# Editing a nanobody against a Fibrobacter YARHG domain

The starting design is a nanobody that sits against a YARHG domain-containing protein from Fibrobacter, using both its CDR loops and its framework.

Target: MLEKLSTVELSYEDLKSYSKDEKRILRNAIFAKHGYIFKSEDLKNYFGQFAWYAPKYSDINDQLNPIEKRNVGVLKILEE

Starting nanobody: QVQLQESGGGSVQAGGSLTLSCAASGYTFSDRHYGWFRQAPGKENEGVAAILSDGDTITYADSVKGRFTISRDNAKDTVYLRMNSLKPEDTAIYYCASVGARPTPEPPNKYWGQGTQVTVSS

Backbone model:
Amino acid sequence: MLEKLSTVELSYEDLKSYSKDEKRILRNAIFAKHGYIFKSEDLKNYFGQFAWYAPKYSDINDQLNPIEKRNVGVLKILEE
Amino acid sequence: QVQLQESGGGSVQAGGSLTLSCAASGYTFSDRHYGWFRQAPGKENEGVAAILSDGDTITYADSVKGRFTISRDNAKDTVYLRMNSLKPEDTAIYYCASVGARPTPEPPNKYWGQGTQVTVSS
Repeated sequence: MLEKLSTVELSYEDLKSYSKDEKRILRNAIFAKHGYIFKSEDLKNYFGQFAWYAPKYSDINDQLNPIEKRNVGVLKILEE
Repeated sequence: QVQLQESGGGSVQAGGSLTLSCAASGYTFSDRHYGWFRQAPGKENEGVAAILSDGDTITYADSVKGRFTISRDNAKDTVYLRMNSLKPEDTAIYYCASVGARPTPEPPNKYWGQGTQVTVSS
């Protein structure tokens, strides 16, 4: 799933089986991939478990590719 | 503060058509993503269609593909849902929703309309 968030245009049908909290995690995995330093403790703790997560930046919006921007948008509107 | 007002609901026989409108105010319309959701009696809220701020990124539930069309008119600050070939299972309260288009890690600041009833009789 992590690679698909950056390479595949996700649809409502791809996402409908995920809960609100799971969609929030998927949306924020896109930010975590780019080294975003999370402010919320639960996201810090969740992504801090993974060896690939390397917090570096307070703002990563200029690093998002077009597919990632699209998937953030679809996740935002569908996130309950 | 974003305000959303749905209109265009009503009663129609199966096979009929309706077009819903969602008039938006209180913020820049073109900087937002919009979606239509519905809730039938005794069922959970479900997504129907969404359109992103680019106007080109659109997704539908499989249950409505080919029958429903979402669109937006940035000049009128309005989102539409054209519903054709209506079925009794389309009976629900239909809600418009909006989020800011900027990619953010924060929870979406999501706004909801009050809903409009669609009733499809057989």

Numbering is sequential along each chain, not by an antibody scheme. CDR1 and CDR2 rest on the target helix spanning Arg70 to Ile77, while framework residues meet target Tyr12, Glu13 and Leu78. CDR3 reaches from target Lys76 and Ile77 across to Arg27, Phe31 and Tyr36.

All structures and binding effects here are computed, not measured. Each variant is compared with the parent, meaning the best design so far, and its edits carry forward only if it improves on that parent.

## 1. Gly100Lys

Per the model, Gly100Lys leaves binding about where it was. This CDR3 position hydrogen bonds to target Lys76 through its backbone, which lysine does just as glycine did.

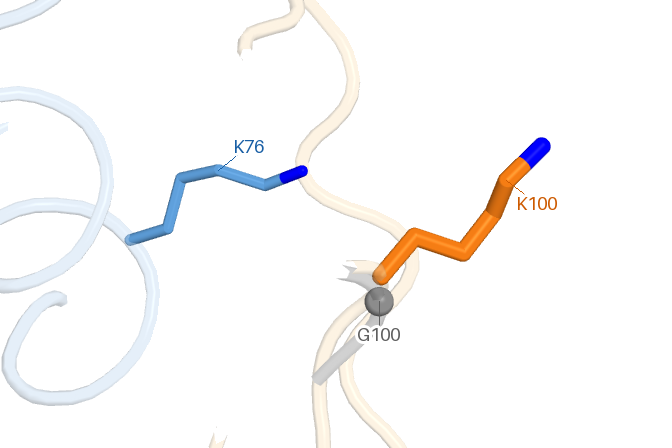
Gly100Lys beside target Lys76, with the old side chain gray, the new one orange and target residues blue. Dashes in these pictures mark polar contacts in a single prediction; some don't hold up in repeat predictions, and the text doesn't count them.

## 2. Thr57Glu

The predicted binding call for Thr57Glu is a loss. In CDR2, glutamate keeps threonine's contact with target Arg70 and adds a salt bridge, but it also approaches target Glu9. Repulsion there may outweigh the new pairing. Binder Ala50 also loses contact with target Ile77, which binder Phe37 picks up.

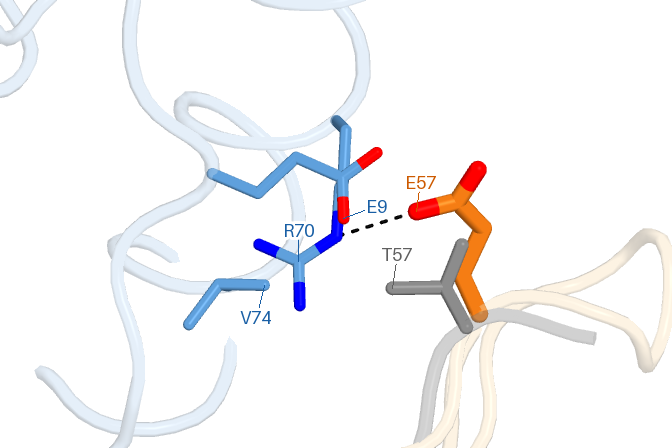
Thr57Glu with target Glu9, Arg70 and Val74.

## 3. Ser98Val

It seems from the modelling that Ser98Val binds far less strongly than the parent. This CDR3 serine only grazes target Ile77, and the variant cannot be placed reliably. A branched side chain might disturb the base of the loop, but the contacts do not settle it.

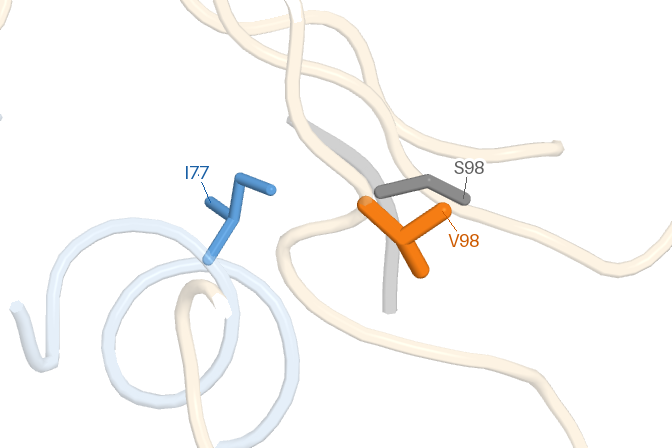
Ser98Val laid onto the parent's pose, near target Ile77.

## 4. Pro108Trp

For Pro108Trp, the computed binding result is parity with the parent. The CDR3 proline lies against target Lys76 and Glu79, whereas tryptophan finds no lasting partner. Either those contacts are dispensable or a new hydrogen bond from binder Asn45 to target Glu80 compensates.

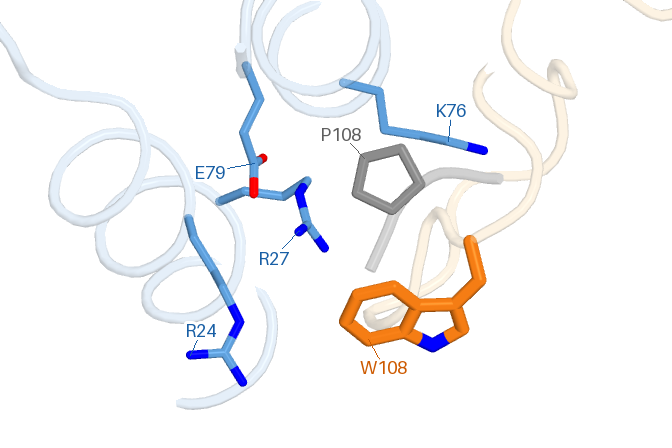
Pro108Trp with target Arg24, Arg27, Lys76 and Glu79.

## 5. Pro103Ser

The Pro103Ser variant is predicted to bind about as well as the parent. In CDR3, serine gives up proline's packing against target Leu64 and Val72 and its backbone hydrogen bond to Asn61. Binder Thr104 also loses its backbone bond to target Arg27, apparently at little cost.

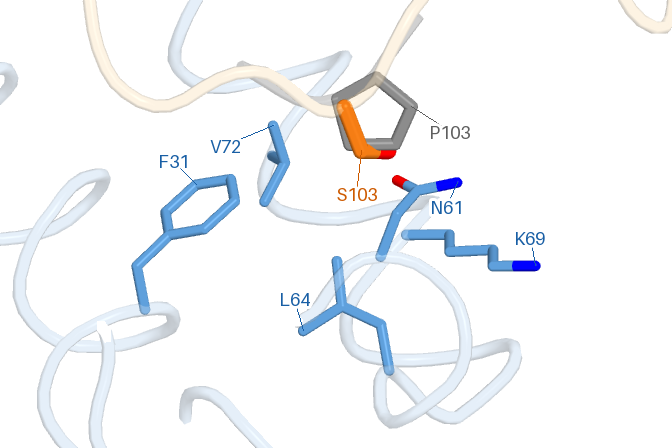
Pro103Ser with target Asn61, Leu64 and Val72.

## 6. Ser98Asn and Pro105Asn

In simulations of the complex, Ser98Asn with Pro105Asn is predicted to bind about as favorably as the parent. Asn98, like serine, only brushes target Ile77. Further along CDR3, Asn105 preserves the backbone bonds to target Arg27 and Asn28 and the packing against Phe31 and Tyr36, adding a hydrogen bond to Tyr36. The edits' separate effects are unknown.

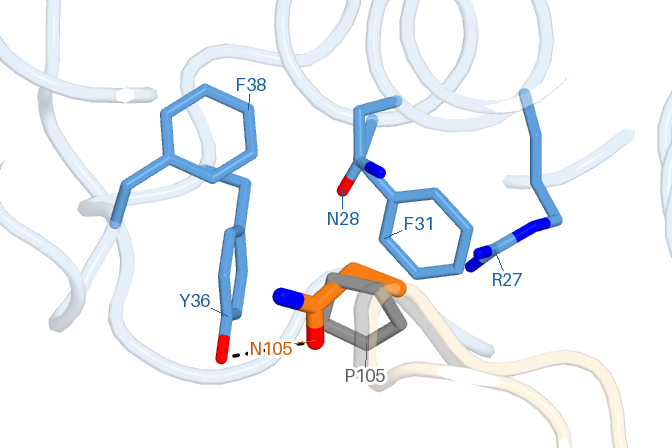
Pro105Asn with target Arg27, Asn28, Phe31 and Tyr36.

## 7. Pro103Val

Modelled binding after Pro103Val moves neither up nor down. Valine keeps the contacts with target Asn61 and Val72 and trades Leu64 for Lys69, while binder Thr104 again loses its bond to target Arg27. Compact side chains seem interchangeable here.

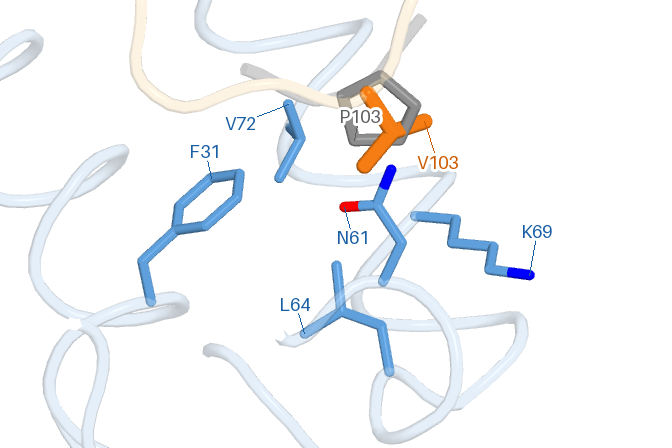
Pro103Val with target Asn61, Leu64, Lys69 and Val72.

## 8. Thr104Met

The call for Thr104Met is a large predicted loss of binding. The CDR3 threonine bonds to target Arg27 through its backbone, and methionine leaves no dependable pose to inspect. The short, polar side chain may help shape the loop.

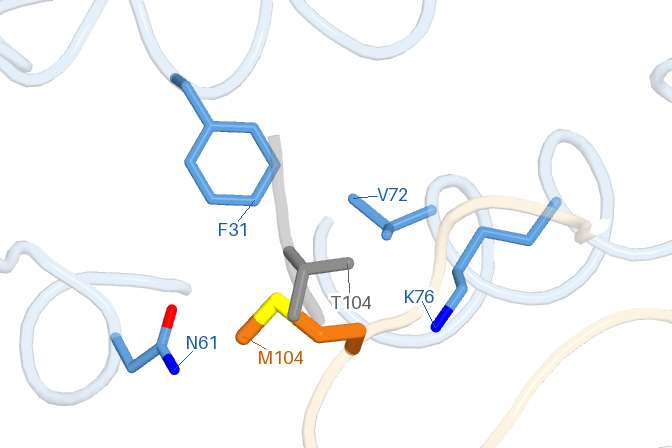
Thr104Met laid onto the parent's pose, with target Phe31, Asn61, Val72 and Lys76.

## 9. Glu106Asp

The Glu106Asp variant appears, in the model, to bind more strongly than the parent. Glutamate offered only a backbone bond to target Arg27. Aspartate forms salt bridges with target Arg24 and Arg27, touches Leu43 and makes a backbone bond to Asn28. The shorter side chain probably positions this CDR3 charge better, despite nearby target Glu79. The edit is kept.

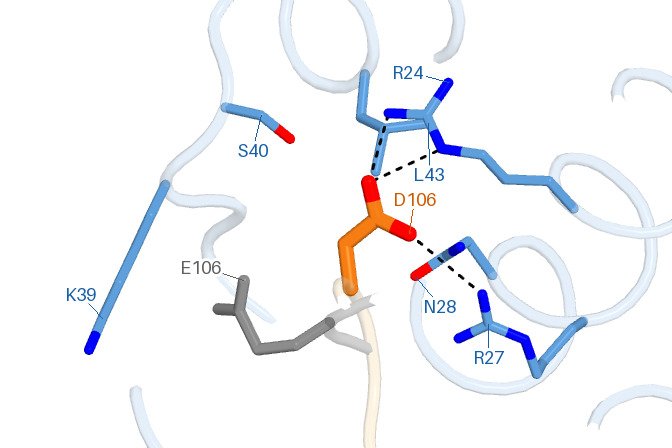
Glu106Asp with target Arg24, Arg27, Asn28 and Leu43.

## 10. Thr57Glu

With Thr57Glu on the new parent, the computed result is a large loss of binding. Glutamate again pairs with target Arg70 while nearing Glu9, and binder Thr59 stops packing against target Tyr12. A salt bridge seems poor value with another acid so close.

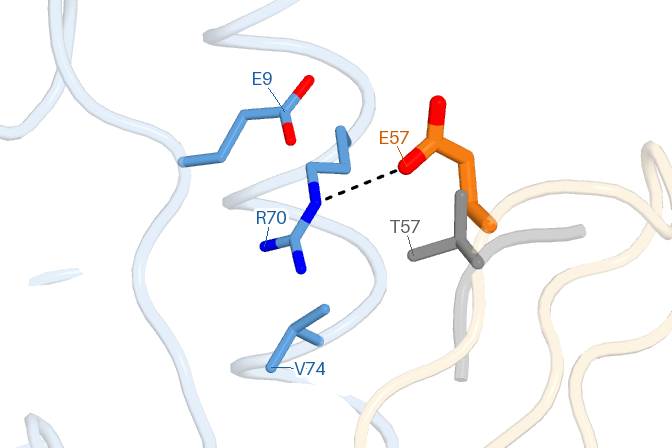
Thr57Glu beside target Glu9, Arg70 and Val74.

## 11. Lys110Ala

The Lys110Ala variant is expected to bind far worse. In the parent, this CDR3 lysine lies against target Ile77 and hydrogen bonds to the backbone of Ile77 and Glu79. Alanine's side chain cannot donate such bonds and merely touches target Glu80. Binder Phe37, Thr59 and Thr104 lose contacts too.

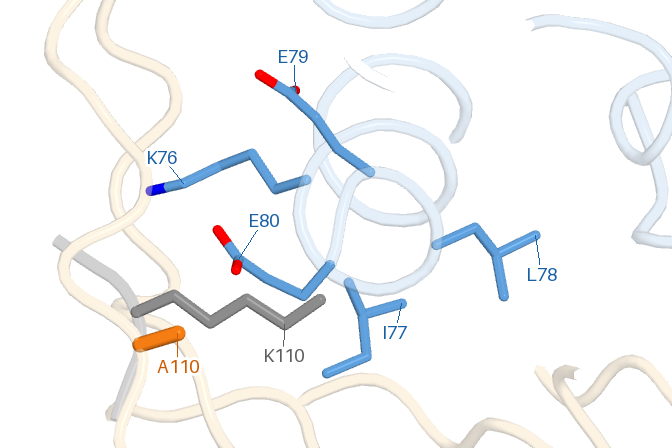
Lys110Ala with target Lys76 through Glu80.

## 12. Lys110Trp

In simulations, the computed binding of Lys110Trp is far less favorable than the parent's. Tryptophan rests against target Glu79 and Glu80 but loses lysine's bonds to the target backbone, suggesting that bulk cannot replace well-placed donors.

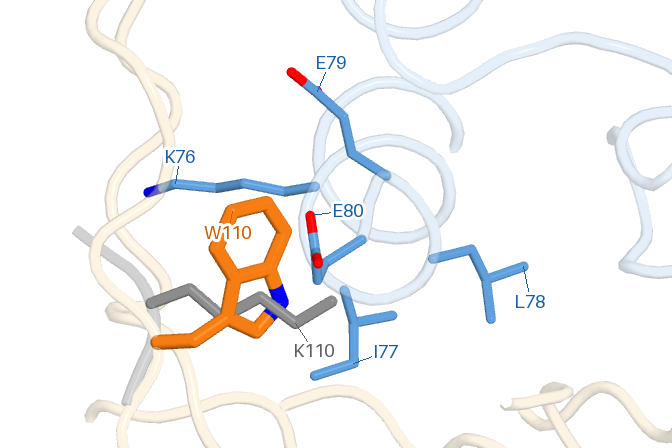
Lys110Trp with target Lys76 through Glu80.

## 13. Lys110Arg

Per the model, Lys110Arg moves binding upward. Arginine keeps the bonds to the backbone of target Ile77 and Glu79 and also reaches that of Lys76. Its broad, positive guanidinium group plausibly suits the carbonyls exposed where the helix ends. Elsewhere, binder Asn45 gains a hydrogen bond to target Glu80, while binder Pro103 and Thr104 lose theirs to target Asn61 and Lys76. Arg110 joins Asp106 in the parent.

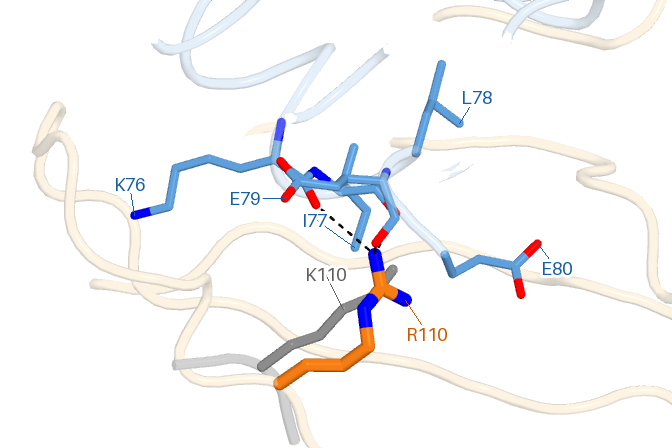
Lys110Arg with target Lys76 through Glu80.

## 14. Pro103Trp

The predicted binding call for Pro103Trp is a loss. Tryptophan leaves target Leu64 and Val72 for Lys69. Since serine shed the same packing without penalty in an earlier parent, the ring's size is the likelier problem.

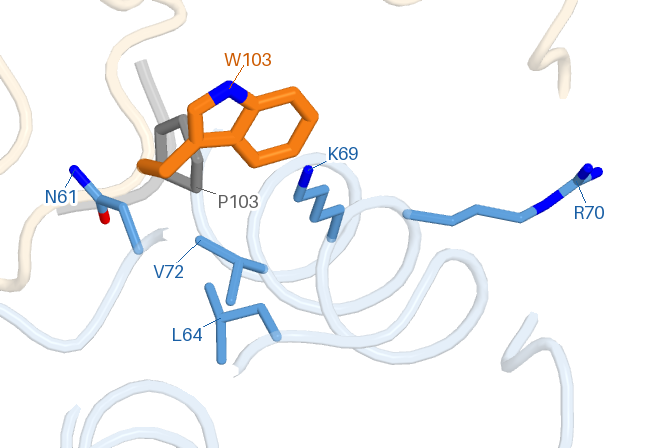
Pro103Trp with target Leu64, Lys69 and Val72.

## 15. Gly35Phe and Pro103His

It seems from the model that Gly35Phe with Pro103His binds far less strongly than the parent. In CDR1, Phe35 meets target Ile77, which glycine hardly reached. His103 keeps proline's contacts and adds target Asn61 and Lys69. However, the framework loses contacts from Phe37 and Asn45 to target Glu80, and from Gly47 to target Tyr12. Added bulk may shift the nanobody, though neither edit can be singled out.

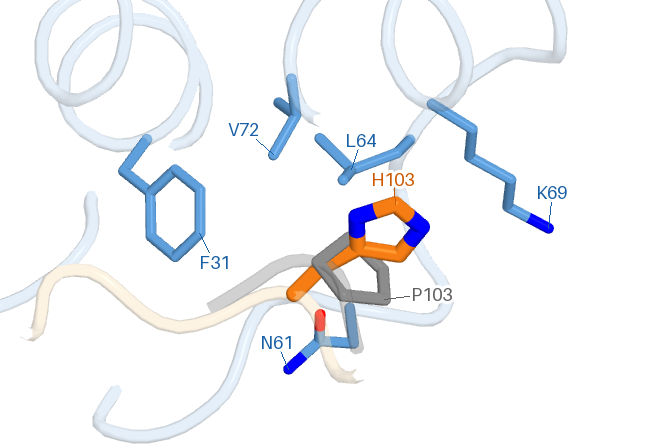
Pro103His with target Asn61, Leu64, Lys69 and Val72.

## 16. Arg110Leu

For Arg110Leu, computed binding falls far below the parent's. Leucine touches target Glu80 but forfeits the bonds to the backbone of Lys76, Ile77 and Glu79. As with alanine and tryptophan, packing seems no substitute for capping the helix.

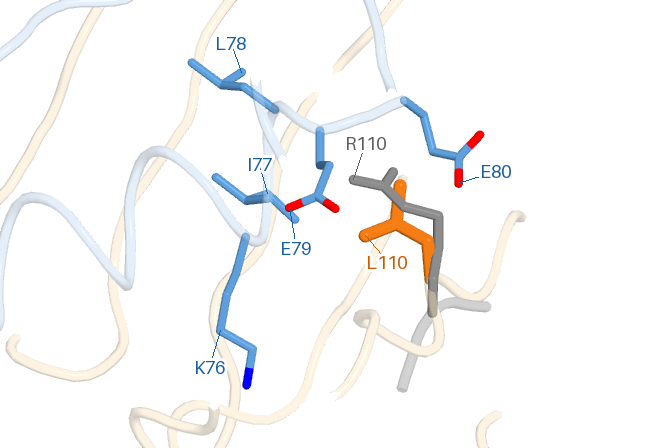
Arg110Leu with target Lys76 through Glu80.

## 17. Leu52Ser and Arg110Val

The variant with Leu52Ser and Arg110Val is predicted to bind far worse. It removes both the CDR2 leucine covering target Gly73 and Val74 and the arginine at the helix end. No trustworthy pose emerges, and either edit or both could be responsible.

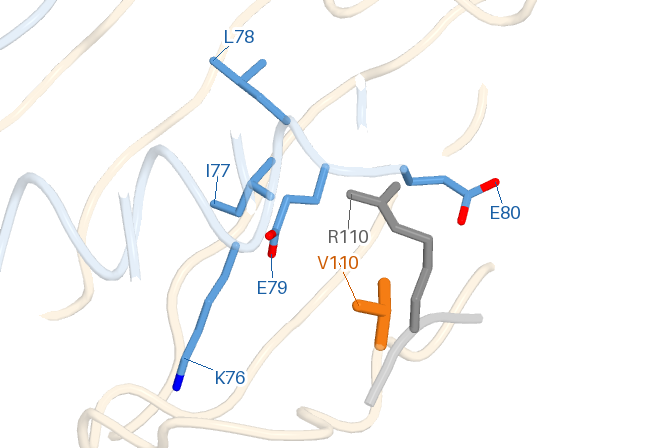
Arg110Val with target Lys76 through Glu80.

## 18. Pro107Asp and Pro108Val

In the modelled complex, Pro107Asp with Pro108Val is predicted to bind more favorably than the parent. Where Pro107 only skimmed target Arg27, Asp107 forms a salt bridge with target Arg24. Val108 retains proline's contacts with target Arg27 and Lys76, but not Glu79. Binder Thr104 gains packing and a hydrogen bond with target Lys76, while binder Asn45, Pro103 and Pro105 lose contacts. The added charge and a freer CDR3 backbone could each contribute. Both edits are kept.

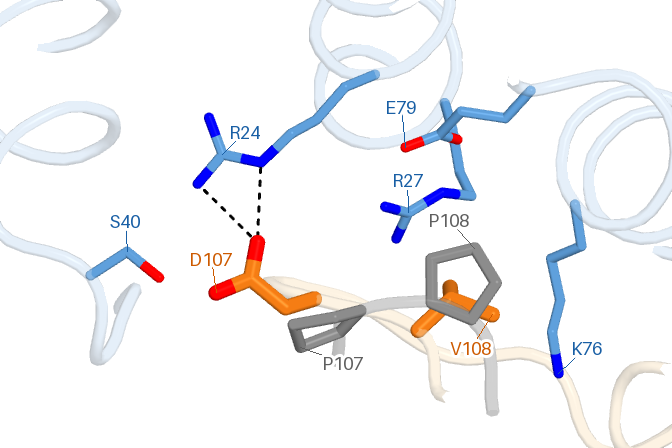
Pro107Asp and Pro108Val with target Arg24, Arg27, Lys76 and Glu79.

## 19. Leu52Arg

Modelled binding after Leu52Arg moves sharply downward. Arginine abandons target Gly73 and Val74 and lies against Arg70. This probably uncovers a nonpolar patch that leucine fitted well.

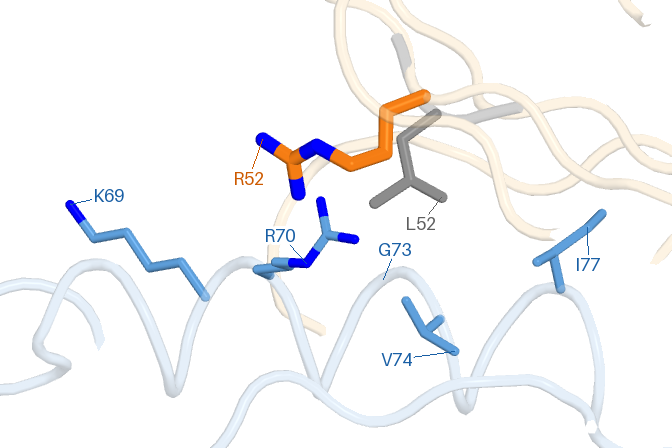
Leu52Arg with target Arg70, Gly73 and Val74.

## The final design and what the target wants

The best design carries Glu106Asp, Pro107Asp, Pro108Val and Lys110Arg. It is predicted to bind far better than the start, with a confidently modelled interface.

Final nanobody: QVQLQESGGGSVQAGGSLTLSCAASGYTFSDRHYGWFRQAPGKENEGVAAILSDGDTITYADSVKGRFTISRDNAKDTVYLRMNSLKPEDTAIYYCASVGARPTPDDVNRYWGQGTQVTVSS

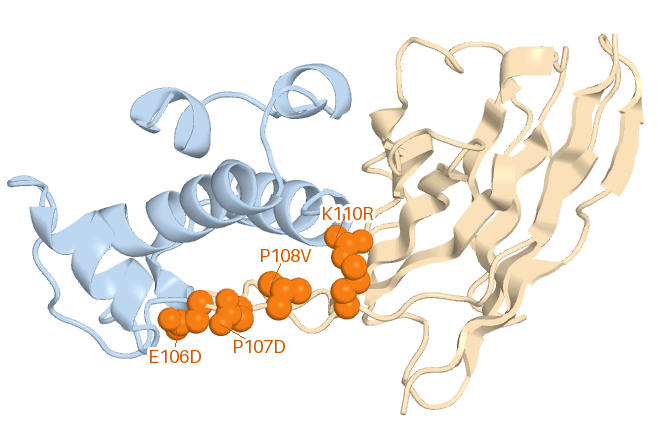
The final complex, with the target pale blue, the binder pale orange and side chains that differ from the start as orange spheres.

The predictions favor a long, positive hydrogen bond donor at binder position 110, with arginine ahead of lysine. In the final complex it caps the target helix and forms a salt bridge with target Glu80.

They also favor short acids at binder positions 106 and 107, the latter tested only alongside Val108. Asp107 pairs with target Arg24, while Asp106 now hydrogen bonds to target Tyr36, Ser40 and the Lys39 backbone in place of its earlier salt bridges.

Elsewhere on the binder, the predictions favor keeping nonpolar Leu52, neutral Thr57 and small, polar Ser98 and Thr104, along with the framework contacts around target Tyr12 and Leu78. Positions 100 and 108 look tolerant, and 103 accepts compact residues. They argue against glutamate at 57, arginine at 52, valine at 98, tryptophan at 103, methionine at 104 and hydrophobic replacements at 110.